Researcher: The target is a bacterial DNA methyltransferase, possibly just one domain, with this sequence: MKIDIYNTENKYDIIYADPPWAYLWGKGETGGNFCPEKHYKTMEISEICALGDTIKKIRTKNCALFIWTTMPCLKDVFSVIEAWGFKYKTCAFTWIKTRKDGQPLAGMGSYTKANAELCLLAMRGHIKSVDKTVPQVLMHPRLGHSVKPDEIMRRIEKLFGDNTKRIELFARQQVDGWDCWGNEI

The starting design is a 92-residue minibinder: SMKKRVEEVMKEQKAMFKDFMKKLGEPNDQFVKFVDLLKKNGMIVSKDSMDALQDLFEYIEENKKEQGTKKVKEEAEKKLKFFLKELAKVYQ

Folding the sequences together gives this model.
Amino acid sequence: MKIDIYNTENKYDIIYADPPWAYLWGKGETGGNFCPEKHYKTMEISEICALGDTIKKIRTKNCALFIWTTMPCLKDVFSVIEAWGFKYKTCAFTWIKTRKDGQPLAGMGSYTKANAELCLLAMRGHIKSVDKTVPQVLMHPRLGHSVKPDEIMRRIEKLFGDNTKRIELFARQQVDGWDCWGNEI
Amino acid sequence: SMKKRVEEVMKEQKAMFKDFMKKLGEPNDQFVKFVDLLKKNGMIVSKDSMDALQDLFEYIEENKKEQGTKKVKEEAEKKLKFFLKELAKVYQ
């Protein structure tokens, strides 16, 4: 169900988020046609962190956060986890992006050809897993439009059980068994 | 304003964009030149804009044998326009 996270009585055991990361790409951080200080982006790390006041109101005492990051923003995601009031635990899922033939795709990184994304696990309190067979690595083709594979949501359900109340933040689609919030839905 | 700056970069790319579209049926070093021109200017990108650029790249690579057809050129142009739309959102 679509939820207004700023105006809800709902509490969640599982929060799953794919923030709208932005970063400087290419040359000219100081010498290009753009001046980053003058060409302000709409959603900074500080703005993502500021959701922490709202997140703390909608989470239960024993809550798991699953949060996606791009590799350029990996350092920044830890500031978000802290601001949202969670303690980092581990990298729960690693998505290896594949071509249609099943081989790893060639990405567009400035150094290596980036073809993986990380979904980190953080916790408030203690939430116990109910299944020890959930794998970390997912080999899956891209779905376009920044959509993450639904398989990850199925794995989260298996990991912590169907009795958990779950929400996706920055959602791009509605998924059965999950509340959702985001500007793209 | 911020949209004006993005539009200025896109106008500078306009000749390269037209040449890229005209030469889609040829060996695809034009996409690399296009990407290098974007990087030369340096810009704030979002995960959405980069995902759209990856869509374009994969489409071109998957359809190399049919480059030059109306079908491939129209779809590549659609994906490029979508990338530019997503990129413009970063600057409001």
């Amino acid at each position: 169900m679509k939820i207004d996270i700023y105006n809800t009585e709902n509490k969640y055991d599982i929060i799953y988020a794919d923030p709208p990361w932005a970063y400087l790409w290419g040359k000219g951080e100081t010498g290009g046609n753009f001046c980053p200080e003058k060409h302000y982006k709409t959603m900074e790390i500080s703005e993502i962190c500021a959701l922490g006041d709202t997140i703390k109101k909608i989470r239960t005492k024993n809550c798991a956060l699953f949060i996606w990051t791009t590799m350029p923003c990996l350092k920044d995601v830890f500031s978000v986890i802290e601001a949202w009031g969670f303690k980092y635990k581990t990298c729960a899922f690693t998505w290896i992006k594949t071509r249609k033939d099943g081989q790893p795709l060639a990405g567009m990184g400035s150094y290596t050809k980036a073809n993986a994304e990380l979904c980190l696990l953080a916790m408030r309190g203690h939430i116990k897993s109910v299944d020890k067979t959930v794998p970390q690595v997912l080999m899956h083709p891209r779905l376009g439009h920044s959509v993450k594979p639904d398989e990850i949501m199925r794995r989260i359900e298996k990991l912590f059980g169907d009795n958990t109340k779950r929400i996706e933040l920055f959602a791009r689609q509605q998924v059965d068994g999950w509340d959702c919030w985001g500007n793209e839905i | 304003s911020m949209k004006k700056r993005v539009e200025e970069v896109m106008k500078e790319q306009k000749a390269m964009f037209k040449d890229f579209m005209k030469k889609l049926g040829e060996p695809n070093d034009q996409f690399v030149k296009f990407v290098d021109l974007l990087k030369k200017n340096g810009m704030i990108v979002s995960k959405d804009s980069m995902d759209a650029l990856q869509d374009l790249f994969e489409y071109i690579e998957e359809n190399k044998k049919e480059q030059g057809t109306k079908k491939v050129k129209e779809e590549a142009e659609k994906k490029l326009k979508f990338f530019l739309k997503e990129l413009a959102k970063v600057y409001q």

How does it sit?

Modeller: Every structure and outcome here is a computed prediction, with nothing measured in a laboratory. The binder's loop at positions 43 to 45 pairs backbones with target Tyr23 and Trp25, while helices 2 and 3 cover target Trp25 and Met108. Helix 3 also brings acidic residues to target Arg142, Arg172 and Lys100.

Researcher: What does the first trial, Asp51Glu, do?

Modeller: The modelled interaction stays about level. In helix 3, the longer acid keeps the salt bridge to target Arg142 but loses hydrogen bonds, including those to the backbone of target His145 and Ser146. The starting design remains the template, our running best.

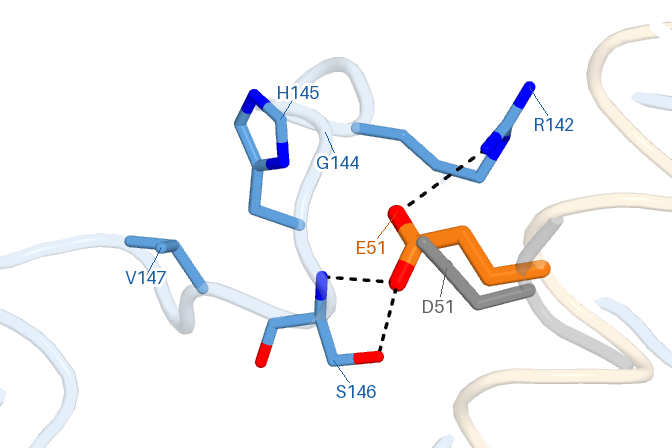
Asp51Glu is shown with the old side chain gray, the new one orange, and target residues including Arg142, His145 and Ser146 blue. The close-ups each come from a single predicted structure, whose polar contacts are dashed; some don't hold up in repeat predictions, and the text doesn't count them.

Researcher: And Met43Val, in the binder's loop?

Modeller: It makes the modelled interaction stronger. Valine preserves the backbone hydrogen bond with target Trp25 and also rests against that residue. Its short, branched side chain may suit this extended backbone. Met43Val enters the template.

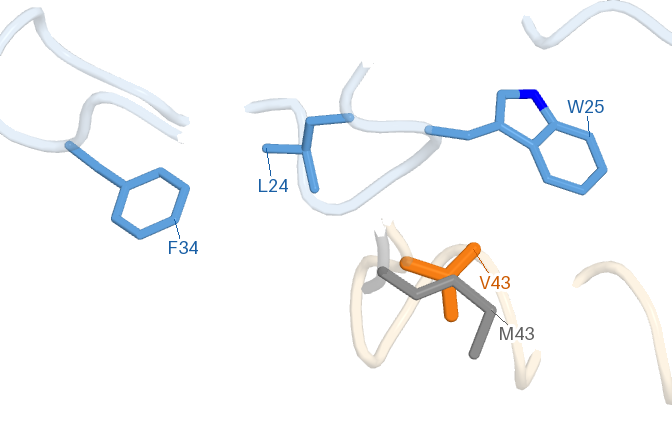
Met43Val appears with target Leu24, Trp25 and Phe34.

Researcher: What about Val43Met, Ser49Ala and Asp55Glu together?

Modeller: The modelled interaction gets weaker, so none is kept. Methionine gives up the packing against target Trp25. In helix 3, position 49 has no lasting target contact either way, and either acid at 55 pairs with target Arg142. The previous trial points to the reversal at 43 as the likely cause.

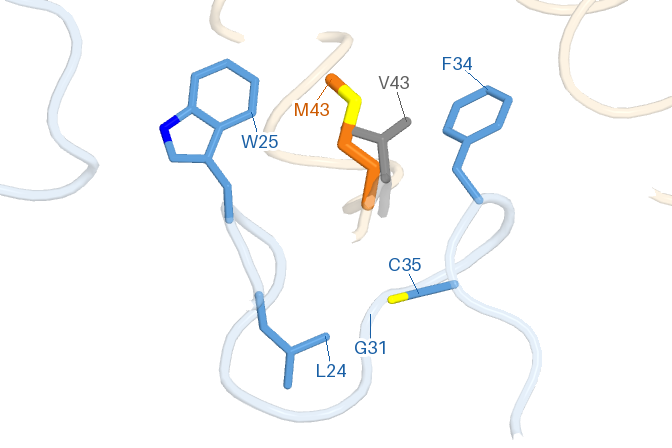
Val43Met is drawn with target residues including Leu24, Trp25 and Phe34.

Researcher: How does Lys47Trp, in helix 3, fare?

Modeller: The predicted interaction becomes far weaker, and lysine stays. It forms a salt bridge with target Asp18 and hydrogen bonds to the backbone of target Asp18 and Pro19. With tryptophan, the binder cannot be placed reliably. A bulky, uncharged ring plausibly fits this polar site poorly.

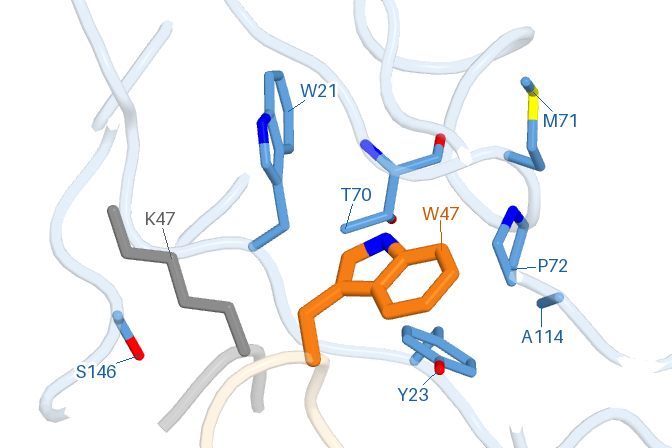
Lys47Trp is laid onto the earlier pose, with target residues including Trp21, Thr70 and Ser146.

Researcher: What follows from Met50Val, in the same helix?

Modeller: A weaker modelled interaction, so the template keeps methionine. It lies against target Trp25, whereas valine only grazes target Tyr23 and Met108. Binder Lys47 and Tyr91 also lose contacts. Valine is probably too short to fill this hydrophobic space.

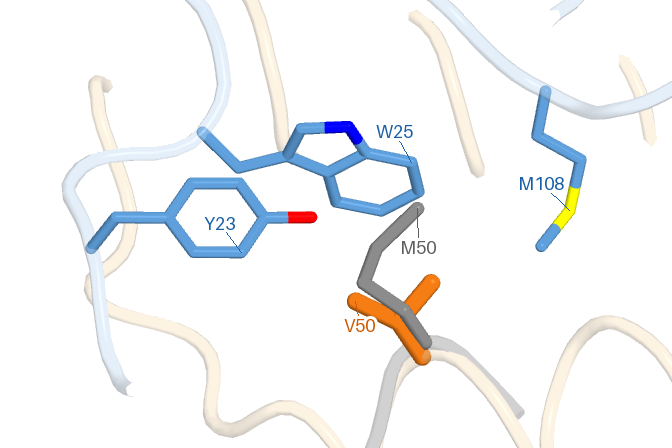
Met50Val is shown with target Tyr23, Trp25 and Met108.

Researcher: What about Arg5His, in helix 1?

Modeller: Predicted binding is essentially unchanged. Neither side chain steadily touches the target, and the template stands.

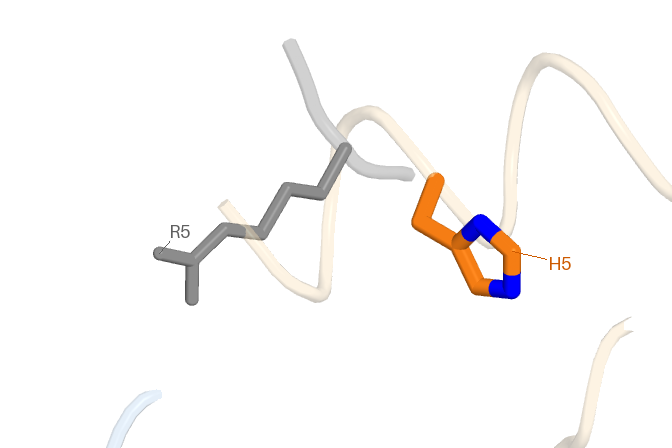
Arg5His is shown with the old binder laid onto the new pose and no target residue close enough to draw.

Researcher: And Val9Met, further along that helix?

Modeller: The modelled interaction holds steady, and valine stays. Neither residue engages the target consistently, although binder Asp51 gains packing against target Ser146.

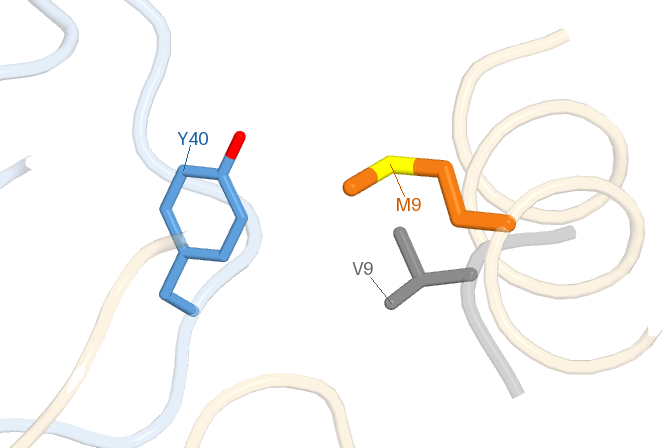
Val9Met appears with target Tyr40.

Researcher: How does Arg5Lys compare with the template?

Modeller: The two are about equal in predicted strength. Lysine keeps the positive charge and just brushes target Pro36, while binder Ile44 and Tyr91 lose packing against target Leu24 and Tyr40, respectively. The mutation is set aside.

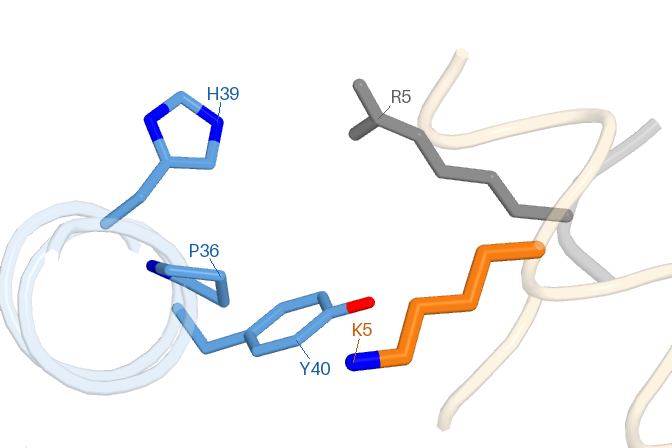
Arg5Lys is drawn with target Pro36, His39 and Tyr40.

Researcher: What does Ile44Phe do in the binder's loop?

Modeller: It leaves the modelled interaction much the same. Isoleucine touches target Tyr23, Leu24 and Tyr40; the ring keeps the first two and trades Tyr40 for target Ala22 and Cys35. Binder Gln54 also stops packing against target Met108. The exchange looks even, and isoleucine stays.

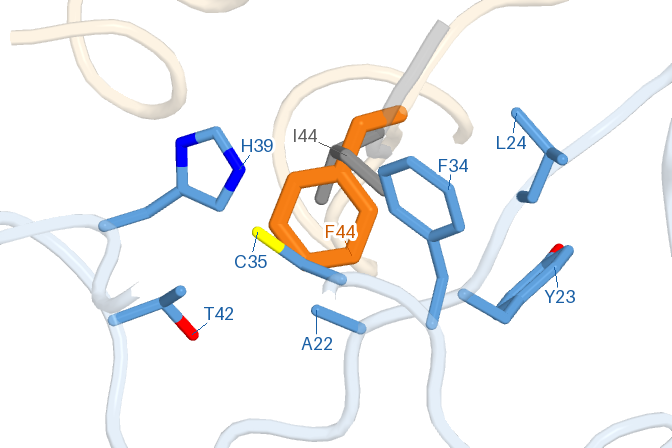
Ile44Phe is shown with target residues including Ala22, Tyr23, Leu24 and Cys35.

Researcher: And Arg5Leu?

Modeller: Predicted strength hardly moves, so arginine remains. Leucine likewise finds no steady partner. Elsewhere, binder Ile44 picks up target Phe34, while binder Gln54 loses its packing against target Met108. Charge at position 5 seems unimportant to the interface.

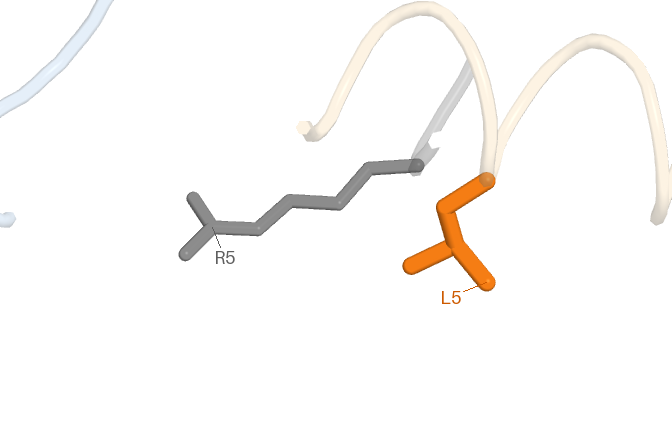
Arg5Leu is shown with the old binder overlaid on the new pose and no target residue within drawing range.

Researcher: What happens with Gln13Met, also in helix 1?

Modeller: The modelled interaction gets far stronger, and this becomes the template. Neither residue holds a target contact, but the binder shifts position. Binder Asn28 now touches target Met108 and Lys113 and hydrogen bonds to the backbone of target Gly109. Binder Lys39 leaves target Gly26 and Lys27, and binder Val43 loses its backbone pairing with target Trp25. Methionine may alter how the binder's helices pack, though the contacts do not establish why the pose moves.

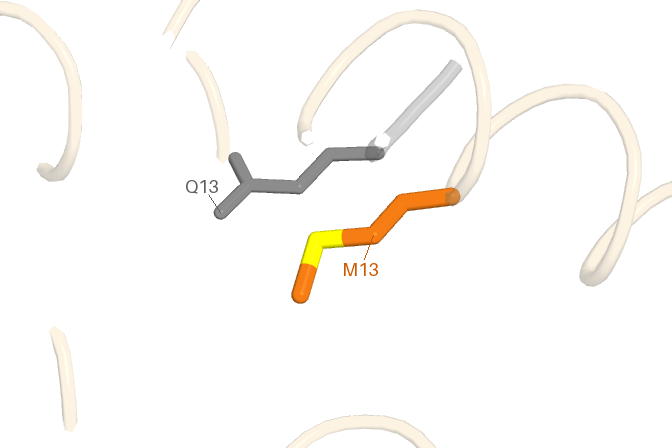
Gln13Met is shown with the old binder laid onto the new pose and no target residue near enough to include.

Researcher: What about combining Ile44Val, Ser49Ala and Asp55Glu?

Modeller: Together they strengthen the modelled interaction, and all three join the template. Binder Val44 retains target Leu24 and swaps target His39 for Tyr40. Position 49 still lacks a steady contact. Binder Glu55 keeps the salt bridge with target Arg142 and adds packing, and binder Glu58 now pairs with that arginine too. Binder Lys47 gains target Thr70 but loses its hydrogen bonds to target Asp18 and Pro19. Surrounding the arginine with acids may help, but no mutation is isolated, and two of them also appear in an earlier variant predicted to be weaker.

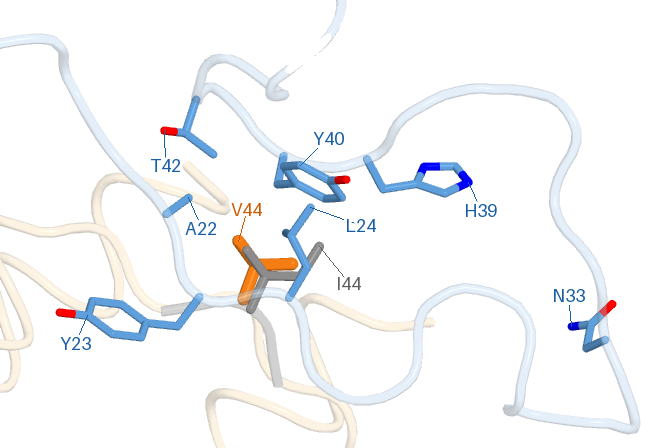
Ile44Val appears with target residues including Leu24, His39 and Tyr40.

Researcher: How does Gln54Met, in helix 3, turn out?

Modeller: The modelled interaction is about as strong as before, and glutamine stays. Methionine still lies against target Met108 but cannot donate glutamine's hydrogen bond to its backbone. Binder Glu62 gains contact with target Arg99.

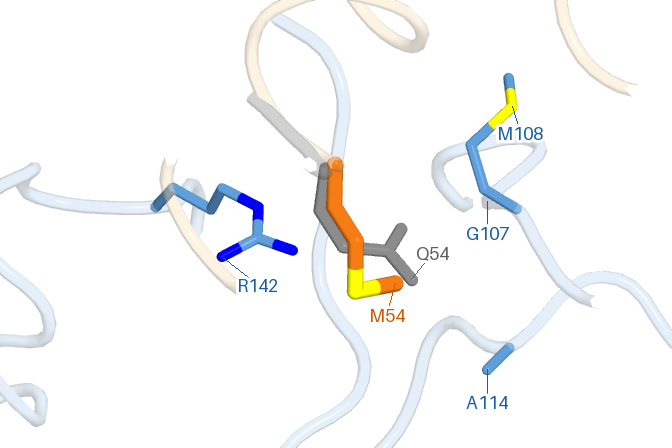
Gln54Met is drawn with target Gly107, Met108, Ala114 and Arg142.

Researcher: And Gln54Asp?

Modeller: Again, no clear change in predicted strength, and none to the template. Aspartate exchanges the contacts with target Met108 for a salt bridge to target Arg142. This position apparently can serve either neighbour.

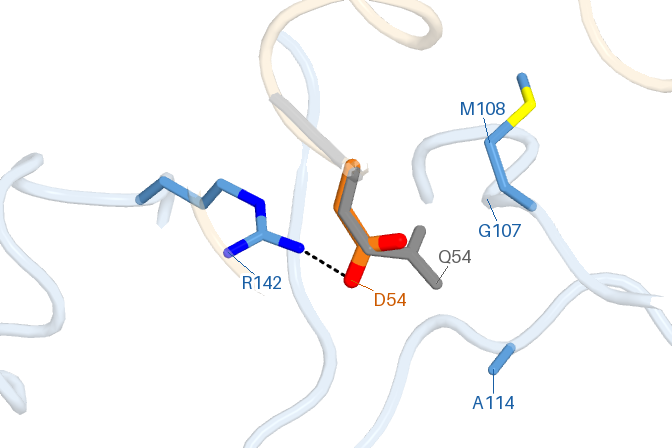
Gln54Asp is shown with target Gly107, Met108, Ala114 and Arg142.

Researcher: What does Asp51Phe do?

Modeller: It makes the modelled interaction far weaker, so aspartate is retained. The ring presses against target Arg142, Gly144 and Ser146, but the salt bridge to the arginine and the hydrogen bond to the serine disappear. Since glutamate is tolerated on the starting design, losing the negative charge is a likely cause, perhaps along with the ring's bulk.

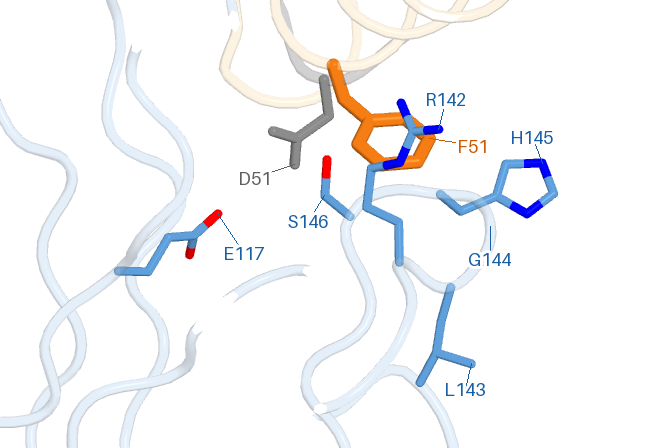
Asp51Phe appears with target residues including Arg142, Gly144 and Ser146.

Researcher: And Pro27Ala, in helix 2?

Modeller: Predicted binding is much the same, and proline stays. Both residues touch target Met108, suggesting that a small nonpolar side chain suffices.

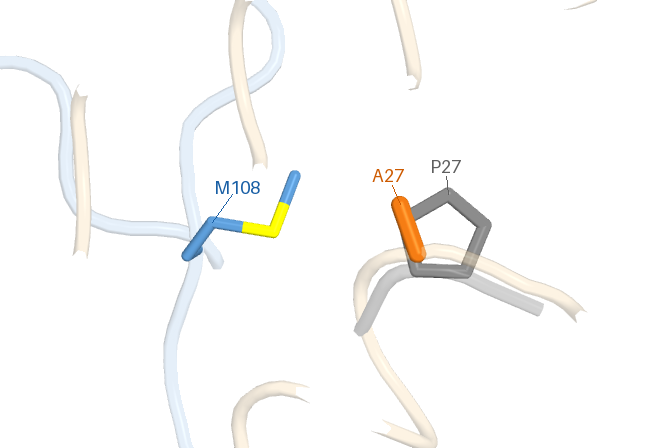
Pro27Ala is drawn with target Met108.

Researcher: Which design is best overall?

Modeller: The one carrying Gln13Met, Met43Val, Ile44Val, Ser49Ala and Asp55Glu. Its modelled interaction is far stronger than the starting design's, and its interface is predicted with confidence.

Its sequence is: SMKKRVEEVMKEMKAMFKDFMKKLGEPNDQFVKFVDLLKKNGVVVSKDAMDALQELFEYIEENKKEQGTKKVKEEAEKKLKFFLKELAKVYQ

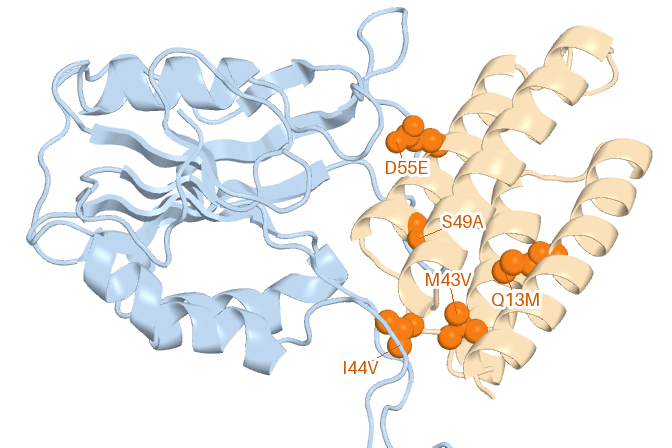
The whole final complex shows the target in pale blue, the binder in pale orange, and side chains that differ from the start as orange spheres.

Researcher: So what does this target want from a binder?

Modeller: The predictions favor a binder loop that pairs with the target backbone around Tyr23, with valines at 43 to 45 beside target Leu24, Trp25 and Tyr40. They favor methionine's reach at binder position 50, against target Trp25, and methionine at 13, which seems to act indirectly. Binder Asn28, Phe31 and Phe57 cover target Met108 in the best design, though their roles are not tested individually.

On the polar side, they favor lysine at binder position 47, which ends up paired with target Glu117, and an acid at 51 facing target Arg142. Binder Glu55 and Glu58 join that acid, while binder Asp48 meets target Arg172. Binder positions 5, 9, 27 and 54 tolerate the alternatives tried. The predictions argue against shortening position 50 to valine and, most strongly, against replacing the charges at 47 or 51 with bulky aromatic rings.